The target is a flavodoxin from Acuticoccus, and the sequence used may represent a single domain of the protein. The site combines a largely hydrophobic helix with neighbouring loops that offer a tryptophan, exposed backbone and arginines.

Target sequence: MRNLLVVYFSETGHTARAARDVALRLGGDLDRIVPLMPQKSSPLAKAFAALMGREELVHNPARNPSEYAVVVIASPVWAGRLPPPVRGYLGKVKGRLGAVAFLVTCGGGGTRAAFRCMRDAAGRPPIAQVTITDADRRSGMDAGKLATFADMLREERAAA

The starting design is a minibinder of 71 residues: SLEEERRQLDRQFEEMVERIRRIQSGEPDEDFGGPNPNPGVDFAQATDEDFEELRRLHEEFARERLREAQQ

Structure prediction before any mutation:
């Protein structure tokens, strides 16, 4: 039984970097969400799809999430919602997740709706969550926020 | 019903447009992730052409959903 899996979707590398940071801090495994049929879409079409709650088909996970005590779902926020591939992943693995935690990256604004989407799609409340904004990355505050997030996950695993 | 489902989809679309226009007017929106949301769309700078494209996307989406519901 493994302790931690970080599953992530990333187009610009920002989410991948945050996911890698958390995995390194906690000695966890990484798994990338890969769309099954990648298609060119304009940024506006992507935002529309996220807002309407679409799911995209994704490749089978490289790591089985049921083998992990904690699964972190790391995702960018698209138009206040989830990217369709993240919804596709969560739909594919629903019912096979133990404890979950959420890591989101965004340009800056509110993430309340995105976290609601993640909770609904995962089917369980998170044991911890964190938001990393563009400003956090520019100022270096992201490192401290990710460290705090990792500490929260350590404490939750110890209390279990 | 199909008619009720279409009306629901249309209402969701109109709410989305209303939220985007509020971003353009400078009002804060805690649910959209701010004026520069990923995937690189700047709703504060959305043009009439962008709104026409959103309407086209909505029409295609609605037709697809209703077609699937009939099968």
């Amino acid at each position: 039984m493994r302790n931690l899996l970080v599953v992530y979707f990333s187009e610009t590398g920002h989410t991948a970097r945050a996911a890698r940071d958390v995995a390194l801090r906690l000695g966890g495994d990484l798994d990338r969400i890969v769309p099954l049929m990648p298609q060119k879409s304009s940024p506006l079409a992507k935002a529309f799809a996220a807002l309407m709650g679409r799911e995209e088909l994704v490749h089978n996970p490289a790591r089985n999430p049921s083998e992990y005590a904690v699964v972190v779902i790391a995702s960018p926020v698209w138009a206040g919602r989830l990217p369709p591939p993240v919804r596709g992943y969560l739909g594919k693995v629903k019912g096979r997740l133990g404890a979950v935690a959420f890591l989101v990256t965004c340009g800056g604004g509110g993430t309340r709706a995105a976290f609601r989407c993640m909770r609904d799609a995962a089917g369980r409340p998170p044991i911890a969550q964190v938001t990393i904004t563009d400003a956090d990355r520019r100022s270096g505050m992201d490192a401290g926020k990710l460290a705090t997030f990792a500490d929260m996950l350590r404490e939750e695993r110890a209390a279990a | 019903s199909l008619e009720e489902e279409r009306r629901q989809l249309d209402r969701q679309f109109e709410e989305m447009v209303e939220r985007i226009r509020r971003i353009q007017s400078g009002e804060p929106d805690e649910d959209f992730g701010g004026p520069n949301p990923n995937p690189g769309v700047d709703f504060a700078q959305a043009t009439d052409e962008d709104f026409e494209e959103l309407r086209r996307l909505h029409e295609e989406f609605a037709r697809e959903r209703l077609r699937e519901a009939q099968q």

Two binder helices lie against the target's L44, A45, F48, L51 and M52, with target R54 at the edge of this patch. The long loop between them reaches target P43, W78, A79 and the region around G110. All structures and outcomes here come from computation, so they are plausible predictions that no measurement has checked. Each step modifies the working design, meaning the best one so far, and is compared with it.

The first step, H58F, gives a better predicted binder and is carried forward. This position on the binder's second helix rests against target F48 with either side chain. The gain probably comes from pairing that phenyl ring with a less polar neighbour.

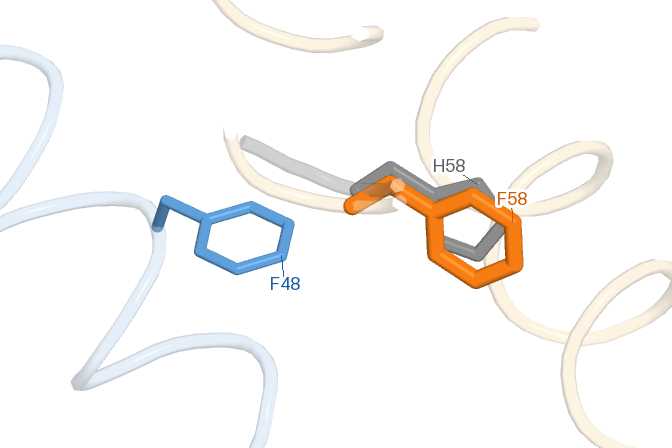
H58F beside target F48, with the old side chain in gray, the new one in orange and the target in blue. These views use one predicted model apiece and draw its polar contacts as dashes; a bond that most other predictions lack is treated as absent in the text.

With G40P+L54F, computed binding goes down. In the binder loop, a glycine that grazed target P43 becomes a proline lying against P43, K46, A47 and W78. On the second helix, F54 adds target L51 to the leucine's contacts with L44 and F48. The extra contacts do not explain the loss, and neither replacement can be singled out.

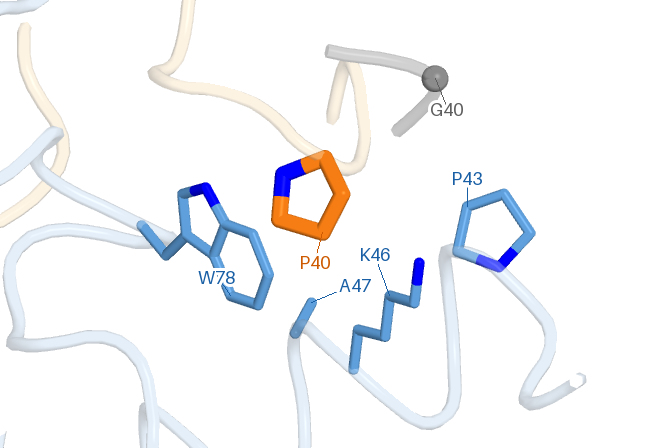
G40P with target P43, K46, A47 and W78, the old binder overlaid on the new pose.

D50E+L57F, both on the second helix, is predicted to diminish binding greatly. Beforehand, binder D50 touches target L44, and binder L57 sits against target A45 and F48. Afterwards the binder cannot be placed reliably. Either larger side chain might crowd the target helix, but there are no dependable contacts to confirm this.

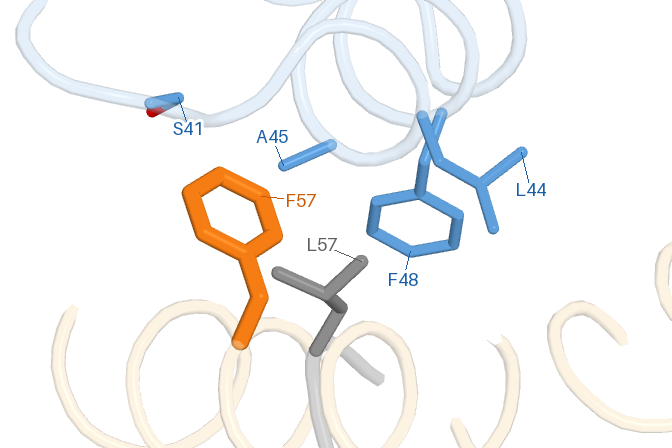
L57F with target S41, L44, A45 and F48.

F61H leaves computed binding about level and is not adopted. The histidine, further along the second helix, keeps the phenylalanine's contacts with target F48, M52 and R54 and adds a hydrogen bond to R54. That bond may roughly repay the loss of hydrophobic character.

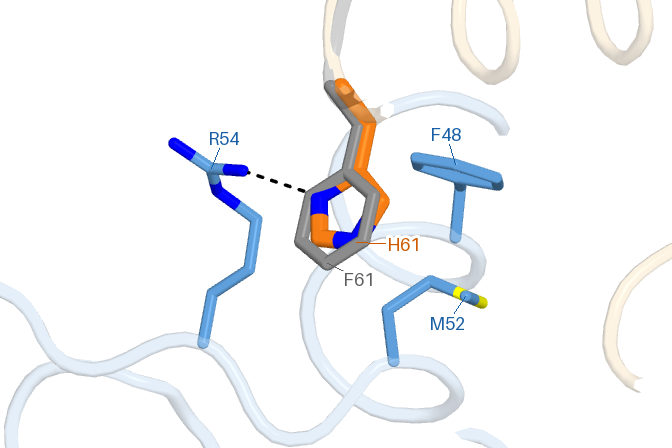
F61H with target F48, M52 and R54.

L57M makes a much poorer predicted binder. Methionine still meets target A45 and F48 and also reaches L44. Meanwhile, binder V41 loses its contact with target L44, and binder D31 loses a backbone hydrogen bond with target R81. The longer, more flexible side chain may fit in a way that unsettles the loop.

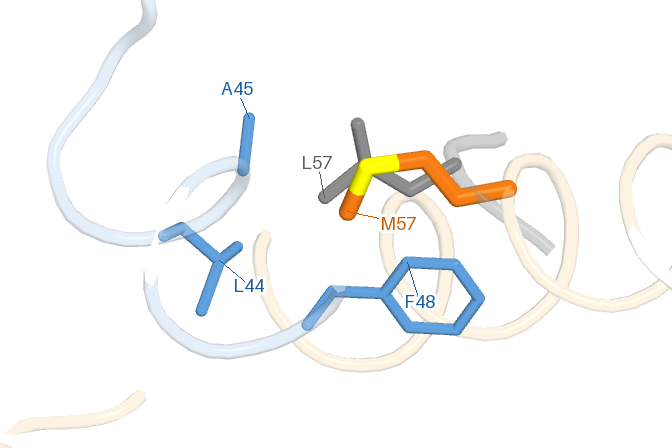
L57M with target L44, A45 and F48.

Q12L, on the first helix, is far inferior by the score. Both glutamine and leucine lie against target M52. Leucine would seem a natural partner for methionine, and the contacts offer no explanation for the drop.

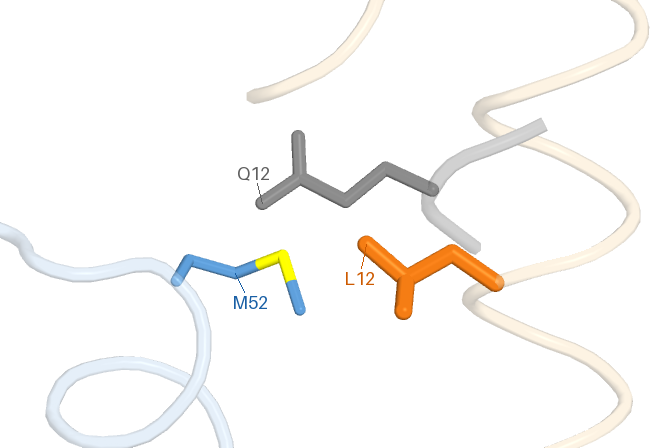
Q12L next to target M52.

N38H+F61H is predicted to boost binding, and both replacements join H58F in the working design. In the loop, N38 leans on target W78, whereas the broader H38 ring spans target P43, K46 and W78. Binder H61 again forms its hydrogen bond to target R54. Since F61H alone was neutral on the same background, the gain likely comes from N38H, by itself or in cooperation with H61.

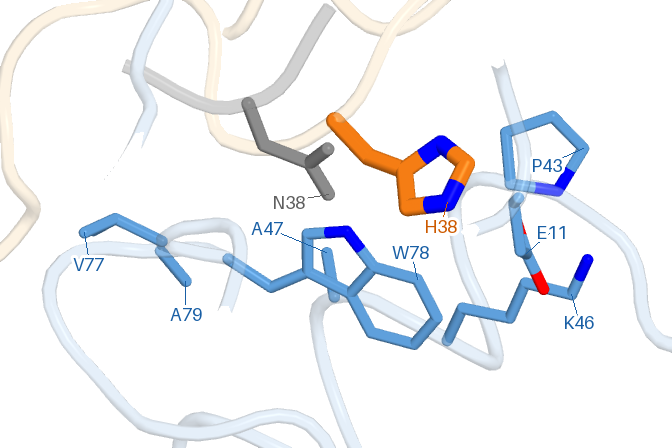
N38H among target residues including E11, P43, K46 and W78.

Computed binding falls with M16G. The methionine extends from the first helix to target F48 and L51, while glycine retains only a faint contact with L51. Removing the side chain probably leaves a gap over this hydrophobic surface, and glycine may also weaken the helix.

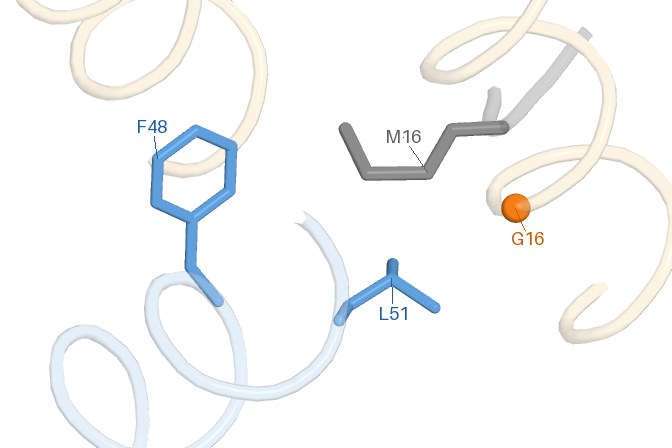
M16G with target F48 and L51.

F58E yields a far poorer predicted binder. The glutamate gives up target F48 and forms a salt bridge with target R54. Binder F13, V17 and I20 now touch F48, but binder L57 loses target A45 and F48, and binder E53 loses target L44. A charge here appears to draw the second helix off the hydrophobic patch, at a cost the salt bridge does not cover.

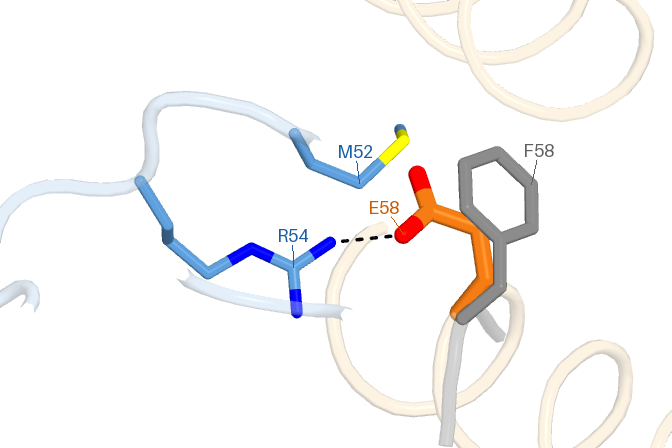
F58E with target M52 and R54, the old binder overlaid on the new pose.

E53D, on the second helix, is inferior by the score. Glutamate lies along target L44, which the shorter aspartate hardly reaches. Binder D50 also loses touch with L44, although binder F32 gains target A79. The charge is unchanged, which suggests that glutamate's extra methylene matters as a packing surface.

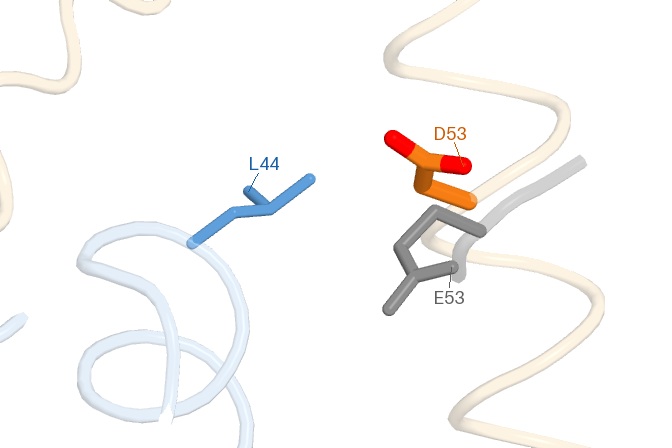
E53D next to target L44.

With F58D, computed binding drops sharply. Like glutamate, aspartate trades target F48 for a salt bridge to target R54. The first helix gains contacts, but binder L57 and H61 both come off target F48, and binder E53 comes off target L44. Two acids of different length now behave alike, pointing to negative charge as the likely problem.

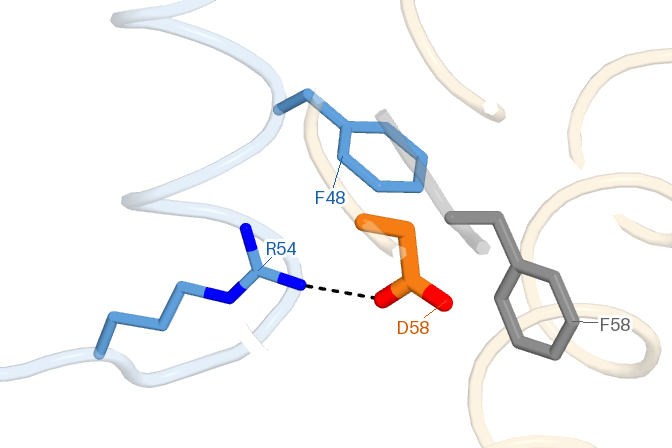
F58D with target F48 and R54.

F32L+L57I is predicted to diminish binding. In the loop, L32 keeps target L51 and adds A79, but lacks the backbone hydrogen bond that F32 makes with target G80. On the second helix, I57 meets the same target A45 and F48 as leucine. The lost bond or isoleucine's branching near the backbone could be responsible, and this step cannot separate them.

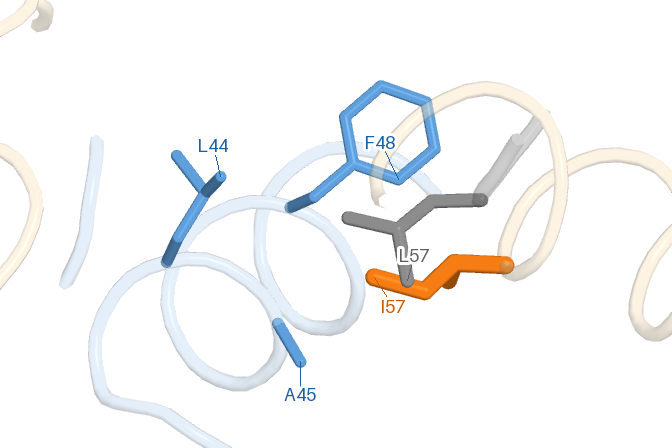
L57I with target L44, A45 and F48.

E64D is superior by the score and enters the working design. Both acids, late in the second helix, form a salt bridge with target R54. The shorter aspartate may hold that pairing with less freedom to lose, though the contacts themselves show no difference.

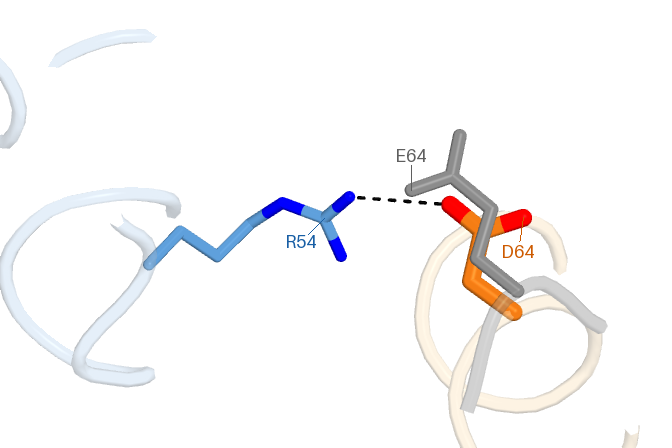
E64D next to target R54.

L57M, now on a background that includes H38, H61 and D64, gives a poorer predicted binder. Methionine again adds target L44 to A45 and F48. This time no contacts disappear elsewhere and the penalty is smaller, so loop disturbance cannot be the whole explanation. Leucine's shape may simply suit the space better.

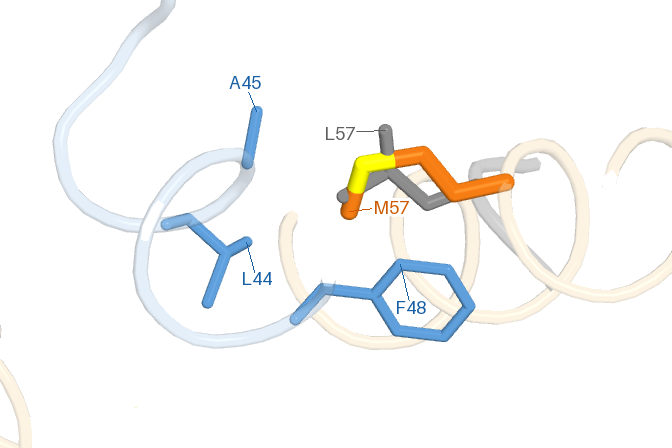
L57M against target L44, A45 and F48.

H38L+L57M leaves computed binding essentially unchanged, and the working design stays as it is. Binder H38 by now has a hydrogen bond to target E11. Leucine gives up that bond and target P43, keeps K46 and W78, and picks up A47, which binder P37 loses. M57 makes the same contacts as before. Because L57M alone was harmful on this background, H38L appears to compensate, perhaps through hydrophobic packing.

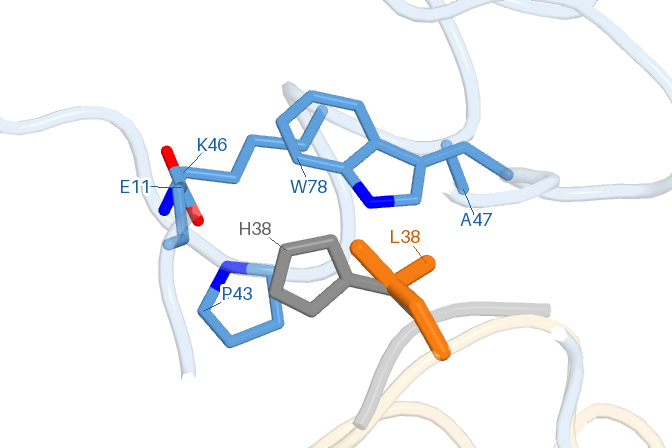
H38L with target E11, P43, K46, A47 and W78.

V41I sends computed binding down. Either side chain at this loop position rests on target P43 and L44. The added carbon finds no new partner and may crowd the spot, although the contacts reveal no clear cause.

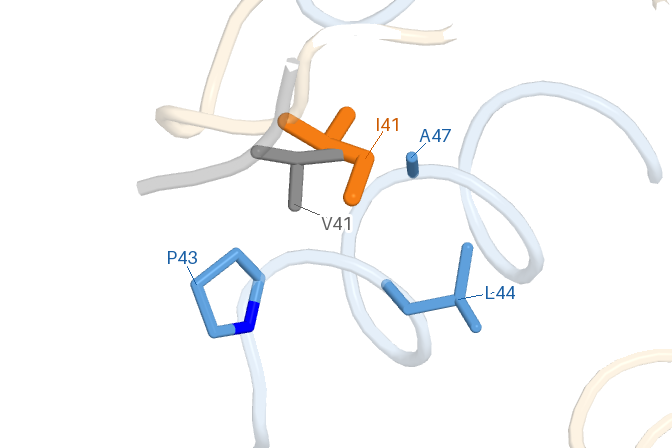
V41I with target P43, L44 and A47.

F43Q is far inferior by the score. Binder F43, in the loop, only brushes target L44 in the working design, yet the glutamine variant has no reliable modelled placement. So light a contact does not account for the loss. One possibility is that the ring supports the binder's own loop conformation.

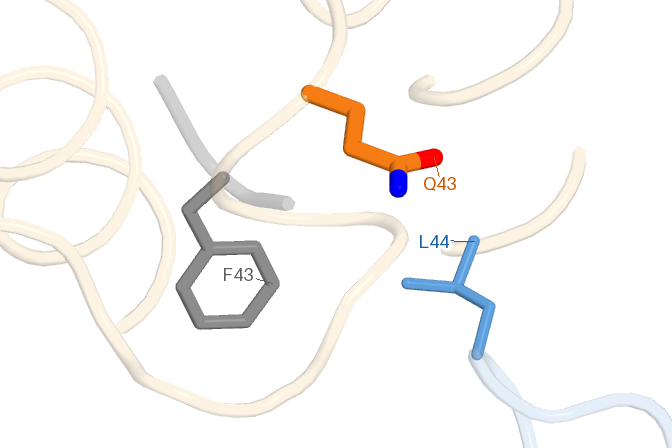
F43Q near target L44, the variant overlaid on the earlier design's pose.

F58H, which restores the starting residue, is about equal by the score, and F58 is retained. Both rings lie against target F48. With histidine, binder F13 also meets F48 and binder E30 touches target G110, which may make up for the more polar ring. The advantage of phenylalanine in the first step thus seems to depend on the surrounding design.

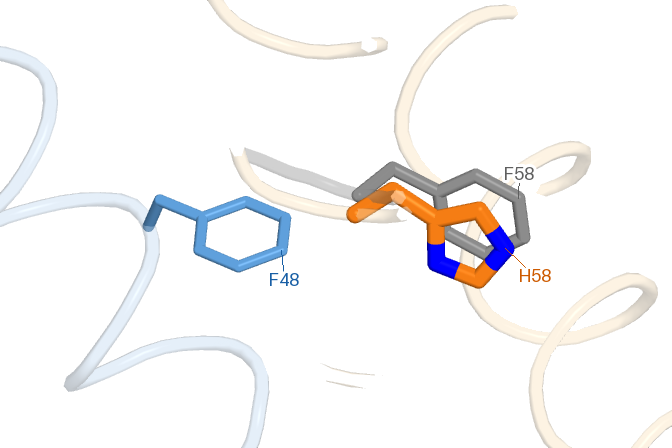
F58H next to target F48.

L57Q is predicted to diminish binding severely. Leucine covers target A45 and F48, whereas the glutamine variant cannot be positioned with confidence. A polar amide probably fares badly against a surface with so little to satisfy its hydrogen bonds.

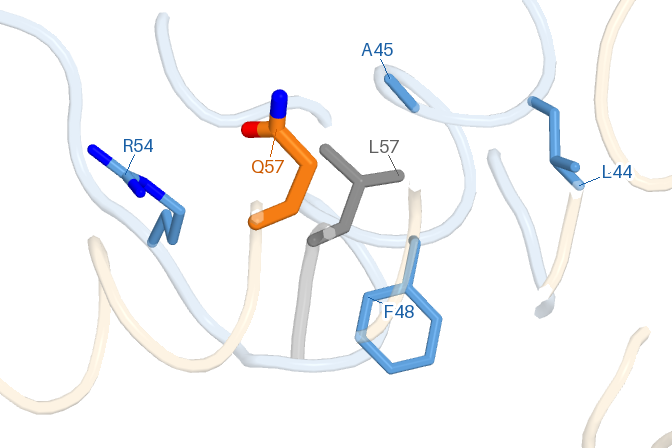
L57Q with target L44, A45, F48 and R54.

The best design overall carries N38H+H58F+F61H+E64D. It is a far better predicted binder than the start, and its interface is modelled with confidence.

Final sequence: SLEEERRQLDRQFEEMVERIRRIQSGEPDEDFGGPNPHPGVDFAQATDEDFEELRRLFEEHARDRLREAQQ

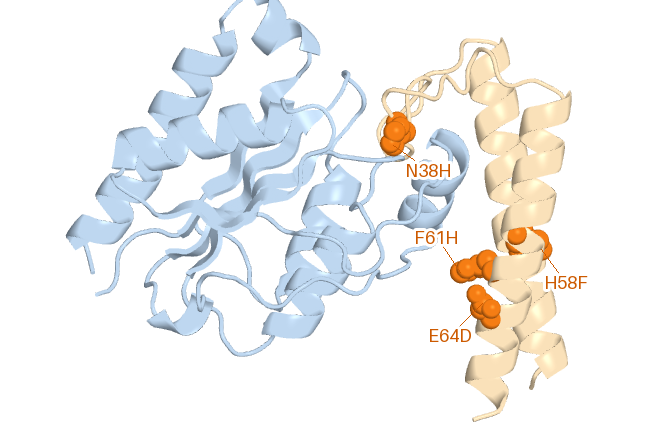
The final complex, with the target in pale blue, the binder in pale orange and the side chains that differ from the start as orange spheres.

The predictions favor a binder that closely covers the target's hydrophobic helix. Binder M16, L54, L57, F58 and H61 surround target F48, while binder V41, D50, E53 and L54 cover target L44. Position 57 does best with leucine, as no variant that replaces it comes out ahead. Position 58 favors an aromatic ring, with phenylalanine matching or beating histidine. Methionine is preferred to glycine at 16, valine to isoleucine at 41, and glutamate to aspartate at 53.

Polar side-chain contacts are favored at the rim, where binder D64 pairs with target R54. Binder H61 also bonds to that arginine, although it brings no gain alone. In the loop, position 38 benefits from a side chain that spans target K46 and W78. Histidine does this, and leucine is a candidate that has been tested only alongside L57M. Loop backbone bonds to target A79 and G110 are present in both the starting and final models.

The predictions argue against acids at binder position 58, glutamine at 57 or 43, leucine at 12, and the pairs G40P+L54F, D50E+L57F and F32L+L57I. They also show that added contacts need not raise computed binding, and that a residue with little direct contact, such as binder F43, can still be costly to replace.